Biochemist: The target is the MnmC-like methyltransferase domain-containing protein from Bacteroidota.

Target sequence: MIVRTTEDGSKTVYSEQFKQYYHSVFGAKTESEWVYINLGYLDAIKKFNAIRILEVGFGTGLNAFLSQKMADEHQISTSYVGLEAYPIRSGLFQGLNEDLQIYHTCEWERPKQLSKYFSFEKKEIEVENYEANQTFHLIYFDAFAPDAQPELWTAEIFKKLRKLLVQDGILTTYCSKVTVQKNLKQAGYKIEKHQGPPHKREILRAINLR

Starting minibinder: MTELQKLLAFFRQFRAEEGPKLPPRARELLEQMIRLLEENDANLNDGQMDELRDIYEEWRGLVFIWMAEEERRAAQ

The predicted pose of the binder on its target:
């Protein structure tokens, strides 16, 4: 019998390899920990007693995993909605780190309580088409780079997302390009620039002042 | 092997296996990253590391989008 590797299996293998090299080459501390956890989640819990998170670009589930870890450690009720237009196919995510697999075995479009303090829902949808039935305290904007997906990094998309944030709600993103900063400002955010880890450029945090 | 040497080896393997199938922009970016690493013996200063990271971020996005589009076509 000929054993065949599917394209989904190949994409899963490459996704993990891309992530491993990104972490090993570009810093000792992951970008997710600096951008999304340190500047996002840990600041949000200073302001809010419970956290609703929206992620644009769910990917491998790393940010959900790290957020669940923080919610459990800090004992803060947290709900997480992950949007993904390019999901890793069911049955192929066994190539991911074991800690991430729960976020892929969960059913789409259905919230699930994963711990006492953390609930998770994932939606297979483009952010342009997402219509929220709630507001959020924190948005992780983790879409592919602006040069790869410029249509997601527009003032129109950022304004749509700002309207989903509560007052003083936070948007974090890994990309600090000048064009992204301009589009966030045009969308009505207050922009903050923060120092990253050694060998890493400044990172952005955007605040909804409403 | 250093982490940059491992990365260069991975890019060369990816080029050999997937290079002919890549969209032109993704292929161009892969070649840029390989050239940057080869010209510097996989030993980059901080500015070159920033350059590599910027190229890698665009390349990664294009490759994932391309793989998703290929998967959709194969399912038709």

Structural biologist: All the structures and binding outcomes here are computational estimates, and none has been measured.

Biochemist: Should I expect the binder substitution E18L to leave binding intact, or change it?

Structural biologist: Leave it about intact, by prediction. The binder's E18, in helix 1, lies against target Y14 and hydrogen-bonds to it. Leucine cannot make that bond, but the variant's placement is too uncertain to say what it does instead. The starting design remains our template, the best so far, on which each step builds.

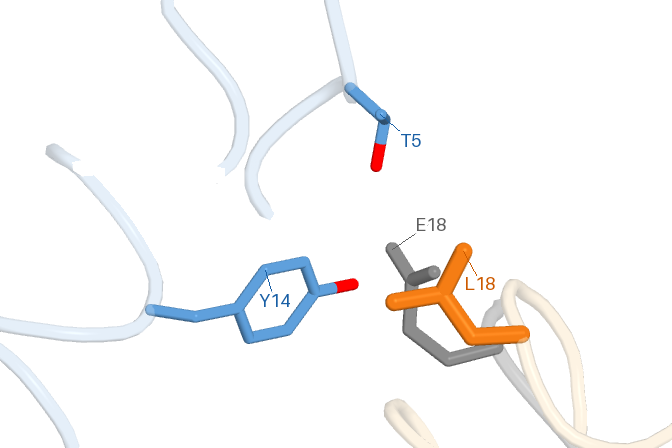
E18L near target T5 and Y14, with the old side chain gray, the new one orange and target residues blue. These views use one predicted model apiece and draw its polar contacts as dashes; the discussion ignores those that don't recur across predictions.

Biochemist: Judge the D46Q and E57R variant: does binding drop?

Structural biologist: No, predicted binding holds steady. In helix 3, E57 hydrogen-bonds to target Y22 but sits near the like charge of target E31. Arginine keeps the bond, forms a salt bridge with E31 and reaches target Y174. Position 46 only grazes the target either way. The better charge pairing brings no net gain, so the template stands.

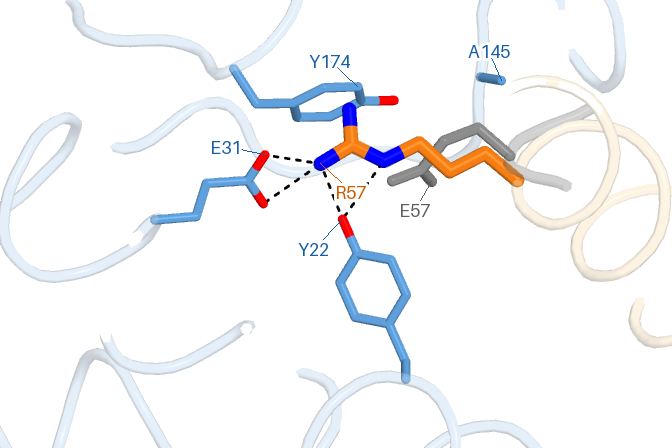
E57R with target Y22, E31, A145 and Y174.

Biochemist: Would a variant with P20D and D46E lose its grip?

Structural biologist: No, its modelled grip stays much the same. Position 20 has no lasting contact, while the longer E46 hydrogen-bonds to target H199, which aspartate only brushed. Other contacts slip, including the bond from binder E18 to target Y14, perhaps cancelling any gain. Neither substitution is kept.

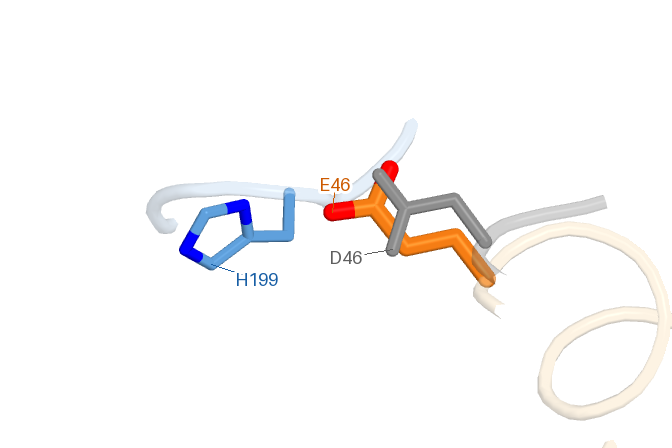
D46E with target H199.

Biochemist: Following R60E, how does the binder compare with the template?

Structural biologist: It is predicted to bind far better. Both side chains rest against target F18 from helix 3, but glutamate adds a salt bridge to target K19. Binder E57 also gains contact with target Y174 and a bridge to R201, while binder E71 loses its bridge to target R89. Facing a lysine with a negative charge instead of a positive one probably explains the gain. R60E enters the template.

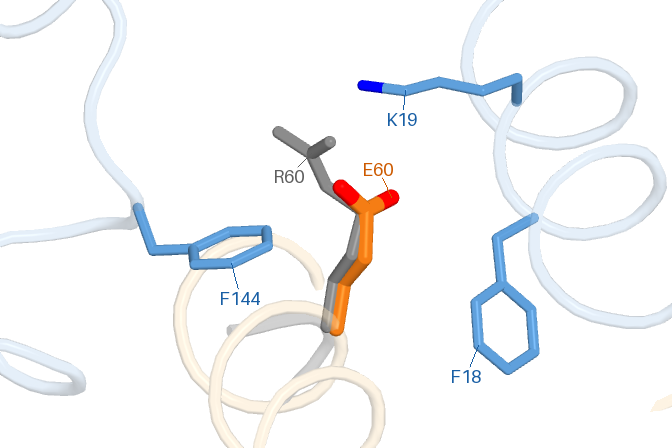
R60E with target F18, K19 and F144.

Biochemist: Should I expect R53W with L62W to change binding?

Structural biologist: Yes, the prediction is much worse. In the template, R53 lies along target Y22, F26 and R201 and pairs with E31, while L62 meets target A148. Tryptophan cannot supply that salt bridge, and either ring might crowd the interface. With no reliable model of the variant's complex, I cannot apportion blame. Both are discarded.

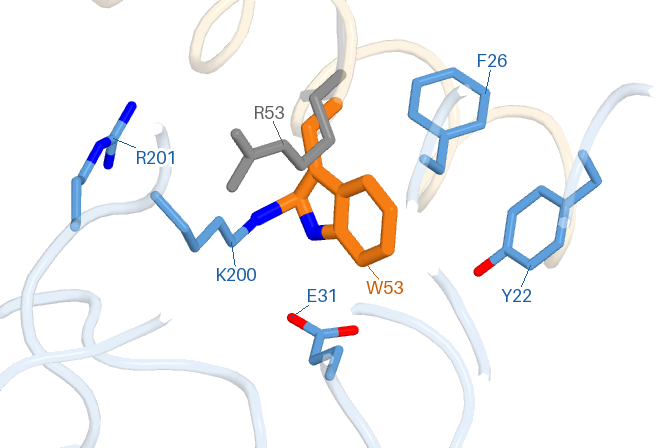
R53W with target Y22, F26, E31, K200 and R201.

Biochemist: Does binding drop with E3R and F64G?

Structural biologist: Yes, the computed drop is large. F64 sits against target S15, Y86 and F144; glycine gives up all of that and also tends to weaken helices. R3 hydrogen-bonds to the backbone of target S24, a residue E3 already bonded to. The binder shifts, and its R53 loses the bridge to target E31. I suspect the missing ring, though neither substitution is isolated. The template is unchanged.

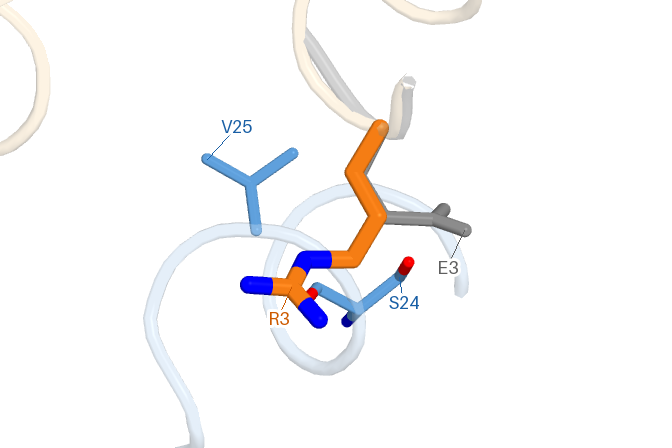
E3R with target S24 and V25, with the old binder laid onto the new pose.

Biochemist: If Y56L and E60D were made together, would the grip loosen?

Structural biologist: Yes, considerably, in the prediction. Leucine at 56 lies among target F18, Y22 and F26 but lacks the hydroxyl with which tyrosine bonds to the F18 backbone. Aspartate keeps the charge at 60 yet loses the bridge to target K19, presumably being a carbon too short. Helix 1 also sheds some contacts. We keep Y56 and E60.

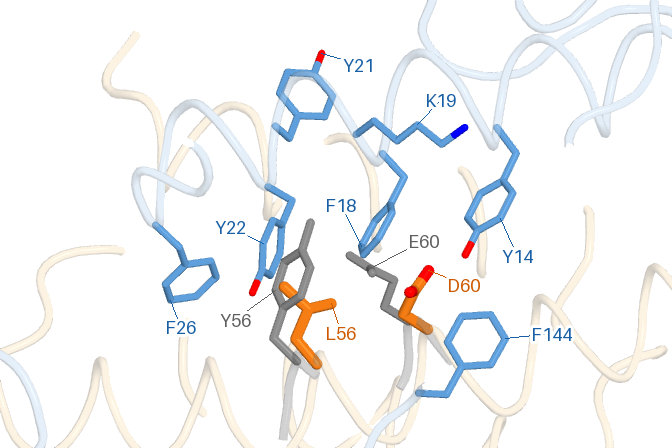
Y56L and E60D with target Y14, F18, K19, Y21, Y22, F26 and F144.

Biochemist: How does a binder with E3W, E17A and E71D compare?

Structural biologist: It is expected to bind worse. W3 trades a hydrogen bond to target S24 for contact across Q20, Y21 and S24. A17 gives up a faint touch on target Y14, and the shorter D71 no longer reaches target K11. Binder M67 loses K11 too. The added aromatic surface apparently fails to offset these losses, and nothing carries forward.

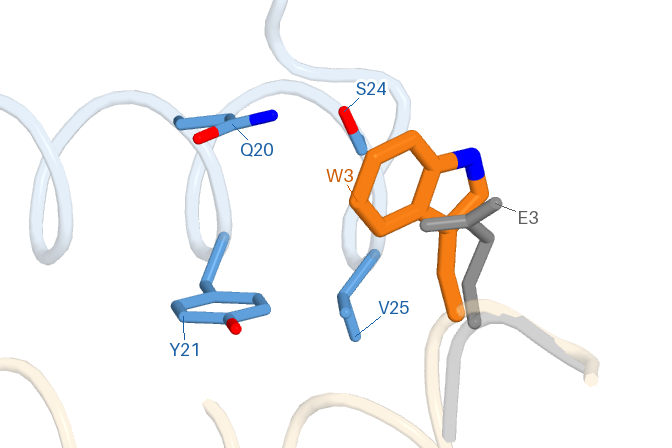
E3W with target Q20, Y21, S24 and V25.

Biochemist: Would Y56F with E60M leave binding intact?

Structural biologist: No, predicted binding worsens. F56 sits among target F18, Y22 and F26, and M60 touches F18 and Y22, so nonpolar contact is plentiful. But the hydrogen bond to the F18 backbone and the bridge to target K19 both disappear. That suggests at least one of these polar links matters. The template stays.

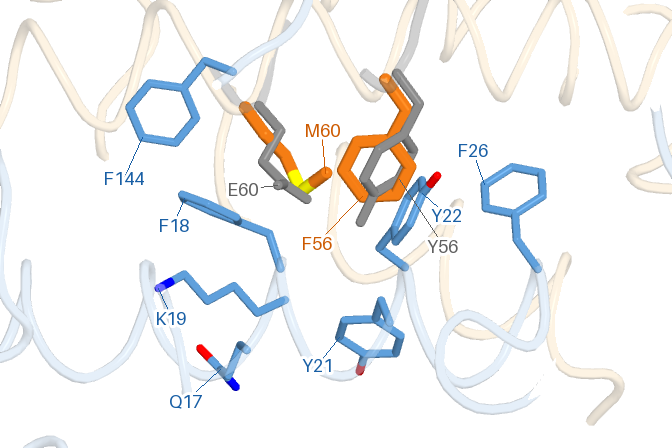
Y56F and E60M with target Q17, F18, K19, Y21, Y22, F26 and F144.

Biochemist: Judge L4M: does binding drop?

Structural biologist: Yes, it drops in the model. Near the start of helix 1, methionine settles against target V25, which leucine only skimmed. Farther away, binder E71 regains its bridge to target R89, while binder R53 loses its bridge to target E31. The local contact does not explain the decline, though that distant loss might. This variant is set aside.

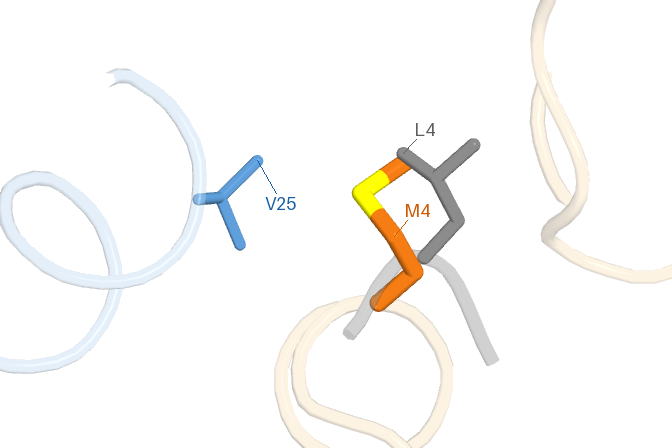
L4M with target V25.

Biochemist: Would the L62F variant lose its grip?

Structural biologist: Yes, its predicted grip loosens. Leucine meets A148 in a target loop, and phenylalanine extends that contact to D147. A bulky ring may sit poorly beside a carboxylate that prefers water, so touching more of the target need not help. L62 stays.

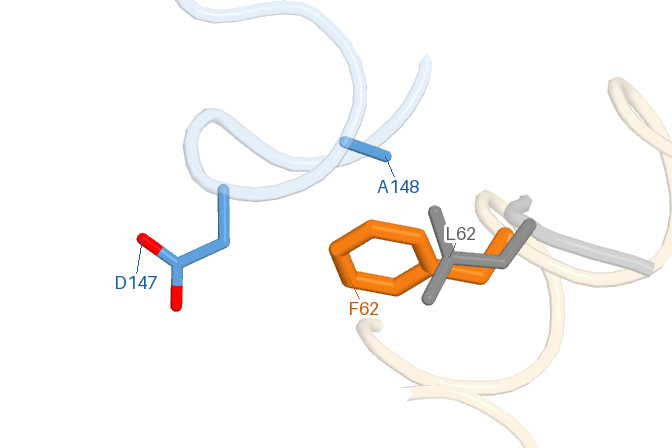
L62F with target D147 and A148.

Biochemist: Following K6E and F64M, how does the binder compare?

Structural biologist: It is predicted to bind better. M64 keeps target S15 and F144 and exchanges Y86 for F18. Position 6 only brushes target Y21 with either charge, and binder E3 loses its hydrogen bond to target S24. Flexible methionine may fit between the aromatic rings more comfortably, but I cannot separate its effect from that of K6E. Both join the template.

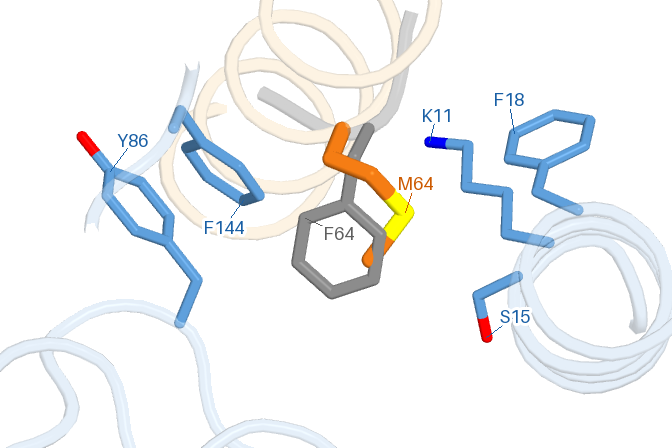
F64M with target K11, S15, F18, Y86 and F144.

Biochemist: Should I expect I65V and A75G to change binding?

Structural biologist: Yes, for the worse, as computed. I65 reaches target Y86, F144 and Q149, whereas the smaller valine keeps only Q149. Position 75 makes no stable contact, but glycine could fray the end of helix 3, and binder R72 does lose a hydrogen bond to the backbone of target A85. Either substitution could be responsible, and neither is kept.

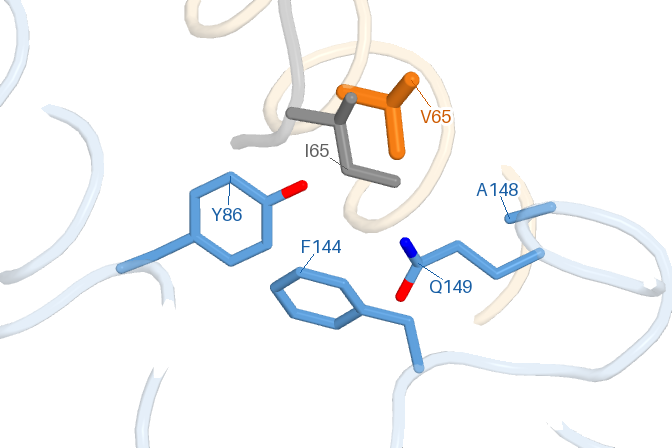
I65V with target Y86, F144, A148 and Q149.

Biochemist: Judge L4M, F11L and E57L together: does binding drop?

Structural biologist: No, predicted binding climbs. L57 lies against target Y22 and Y174, giving up glutamate's hydrogen bond to Y22 and bridge to R201, while binder D50 now pairs with R201. M4 merely grazes target V25, and position 11 has no regular target contact before or after. Leucine may suit the tyrosine rings, and L4M alone fared worse on an earlier template, but no substitution can be credited individually. The template takes all three.

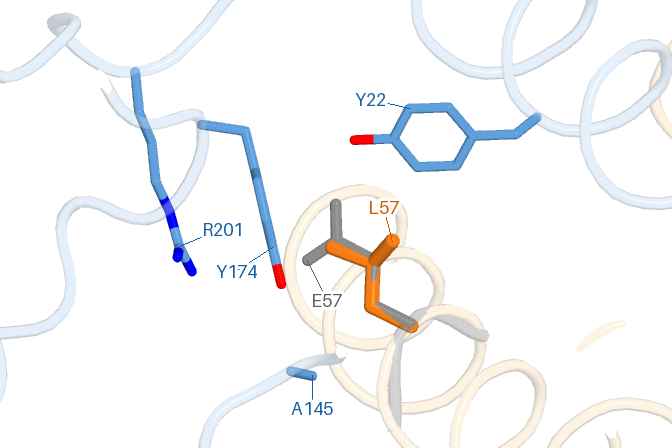
E57L with target Y22, A145, Y174 and R201.

Biochemist: Would a variant with E6P, Y56F and G61L lose its grip?

Structural biologist: Yes, its expected grip is far looser. No trustworthy arrangement of the complex emerges, so I can only reason from the template. Proline could disrupt helix 1, phenylalanine cannot hydrogen-bond to the backbone of target F18, and leucine may not fit where G61 passes close to target F144 and A148. None is adopted.

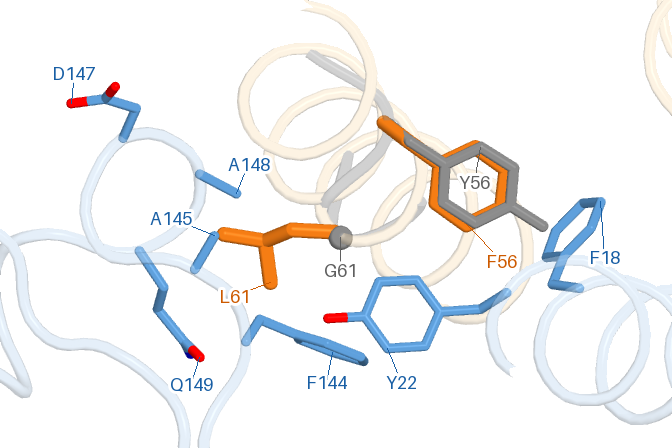
Y56F and G61L with target F18, Y22, F144, A145, D147, A148 and Q149, with the variant laid onto the earlier design's pose.

Biochemist: Following L7W and A68Y, how does the binder compare?

Structural biologist: It binds far worse in the prediction. W7 keeps leucine's contacts with target Y21 and V25 and adds F26, while Y68 keeps target Y86 and adds P87. However, binder Y56 loses target F26, binder E60 loses target F18, and binder E3 loses target V25. The larger rings may prop the surfaces apart. The template stands.

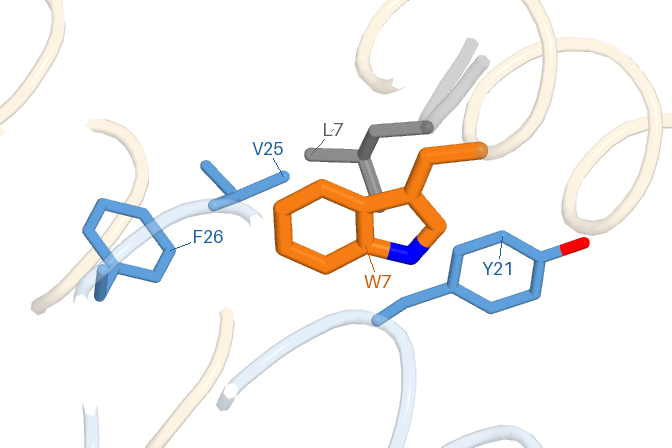
L7W with target Y21, V25 and F26.

Biochemist: Should I expect D41N to leave binding intact?

Structural biologist: Yes, predicted binding is about the same. This position lies in a binder loop and has no persistent target contact as either aspartate or asparagine, so its charge seems to matter little. D41 stays.

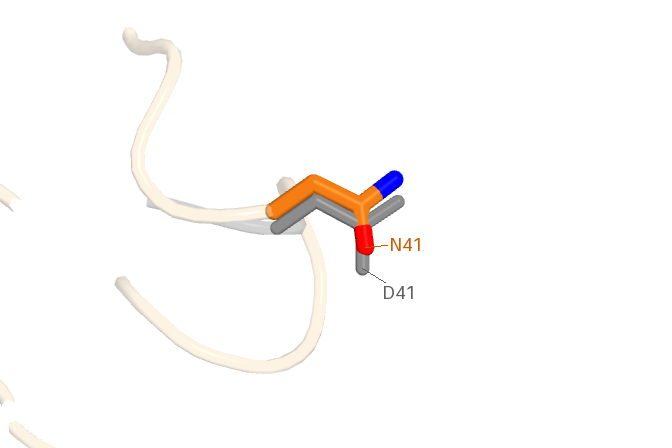
D41N, with no target residue close enough to be drawn.

Biochemist: Which design comes out best overall?

Structural biologist: The template carrying L4M, K6E, F11L, E57L, R60E and F64M. Its interface is modelled with confidence, and it is predicted to bind far better than the start.

Final sequence: MTEMQELLAFLRQFRAEEGPKLPPRARELLEQMIRLLEENDANLNDGQMDELRDIYLEWEGLVMIWMAEEERRAAQ

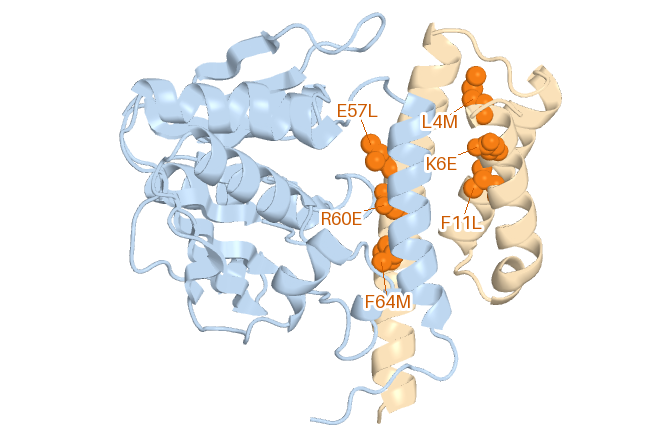
The final complex, with the target pale blue, the binder pale orange and side chains that differ from the start as orange spheres.

Biochemist: What does this target want from a binder?

Structural biologist: The predictions favor close nonpolar contact with its aromatic residues, supported by well-placed polar links. From helix 1, L7, F10 and F14 cover the target patch formed by Y14, F18, Y21 and V25. From helix 3, M49 and L52 meet target F26, and W59 and V63 meet target F18. Medium-sized hydrophobic side chains appear to suit position 57 against target Y22 and Y174, 62 against A148, 64 against F18 and F144, and 65 against Y86 and F144.

The clearest polar preference is glutamate at 60, long enough to reach target K19. The models also favor keeping Y56 for its bond to the backbone of target F18, R53 opposite target E31, and acidic residues at 50 and 54 near target R201.

They argue against an aromatic ring at 62. More tentatively, since these substitutions came in combinations, avoid extra bulk at 7, 53, 61 and 68, glycine at 64, a smaller side chain at 65, and proline at 6 in helix 1. Extra contacts seem worth little when they displace those already holding the interface together.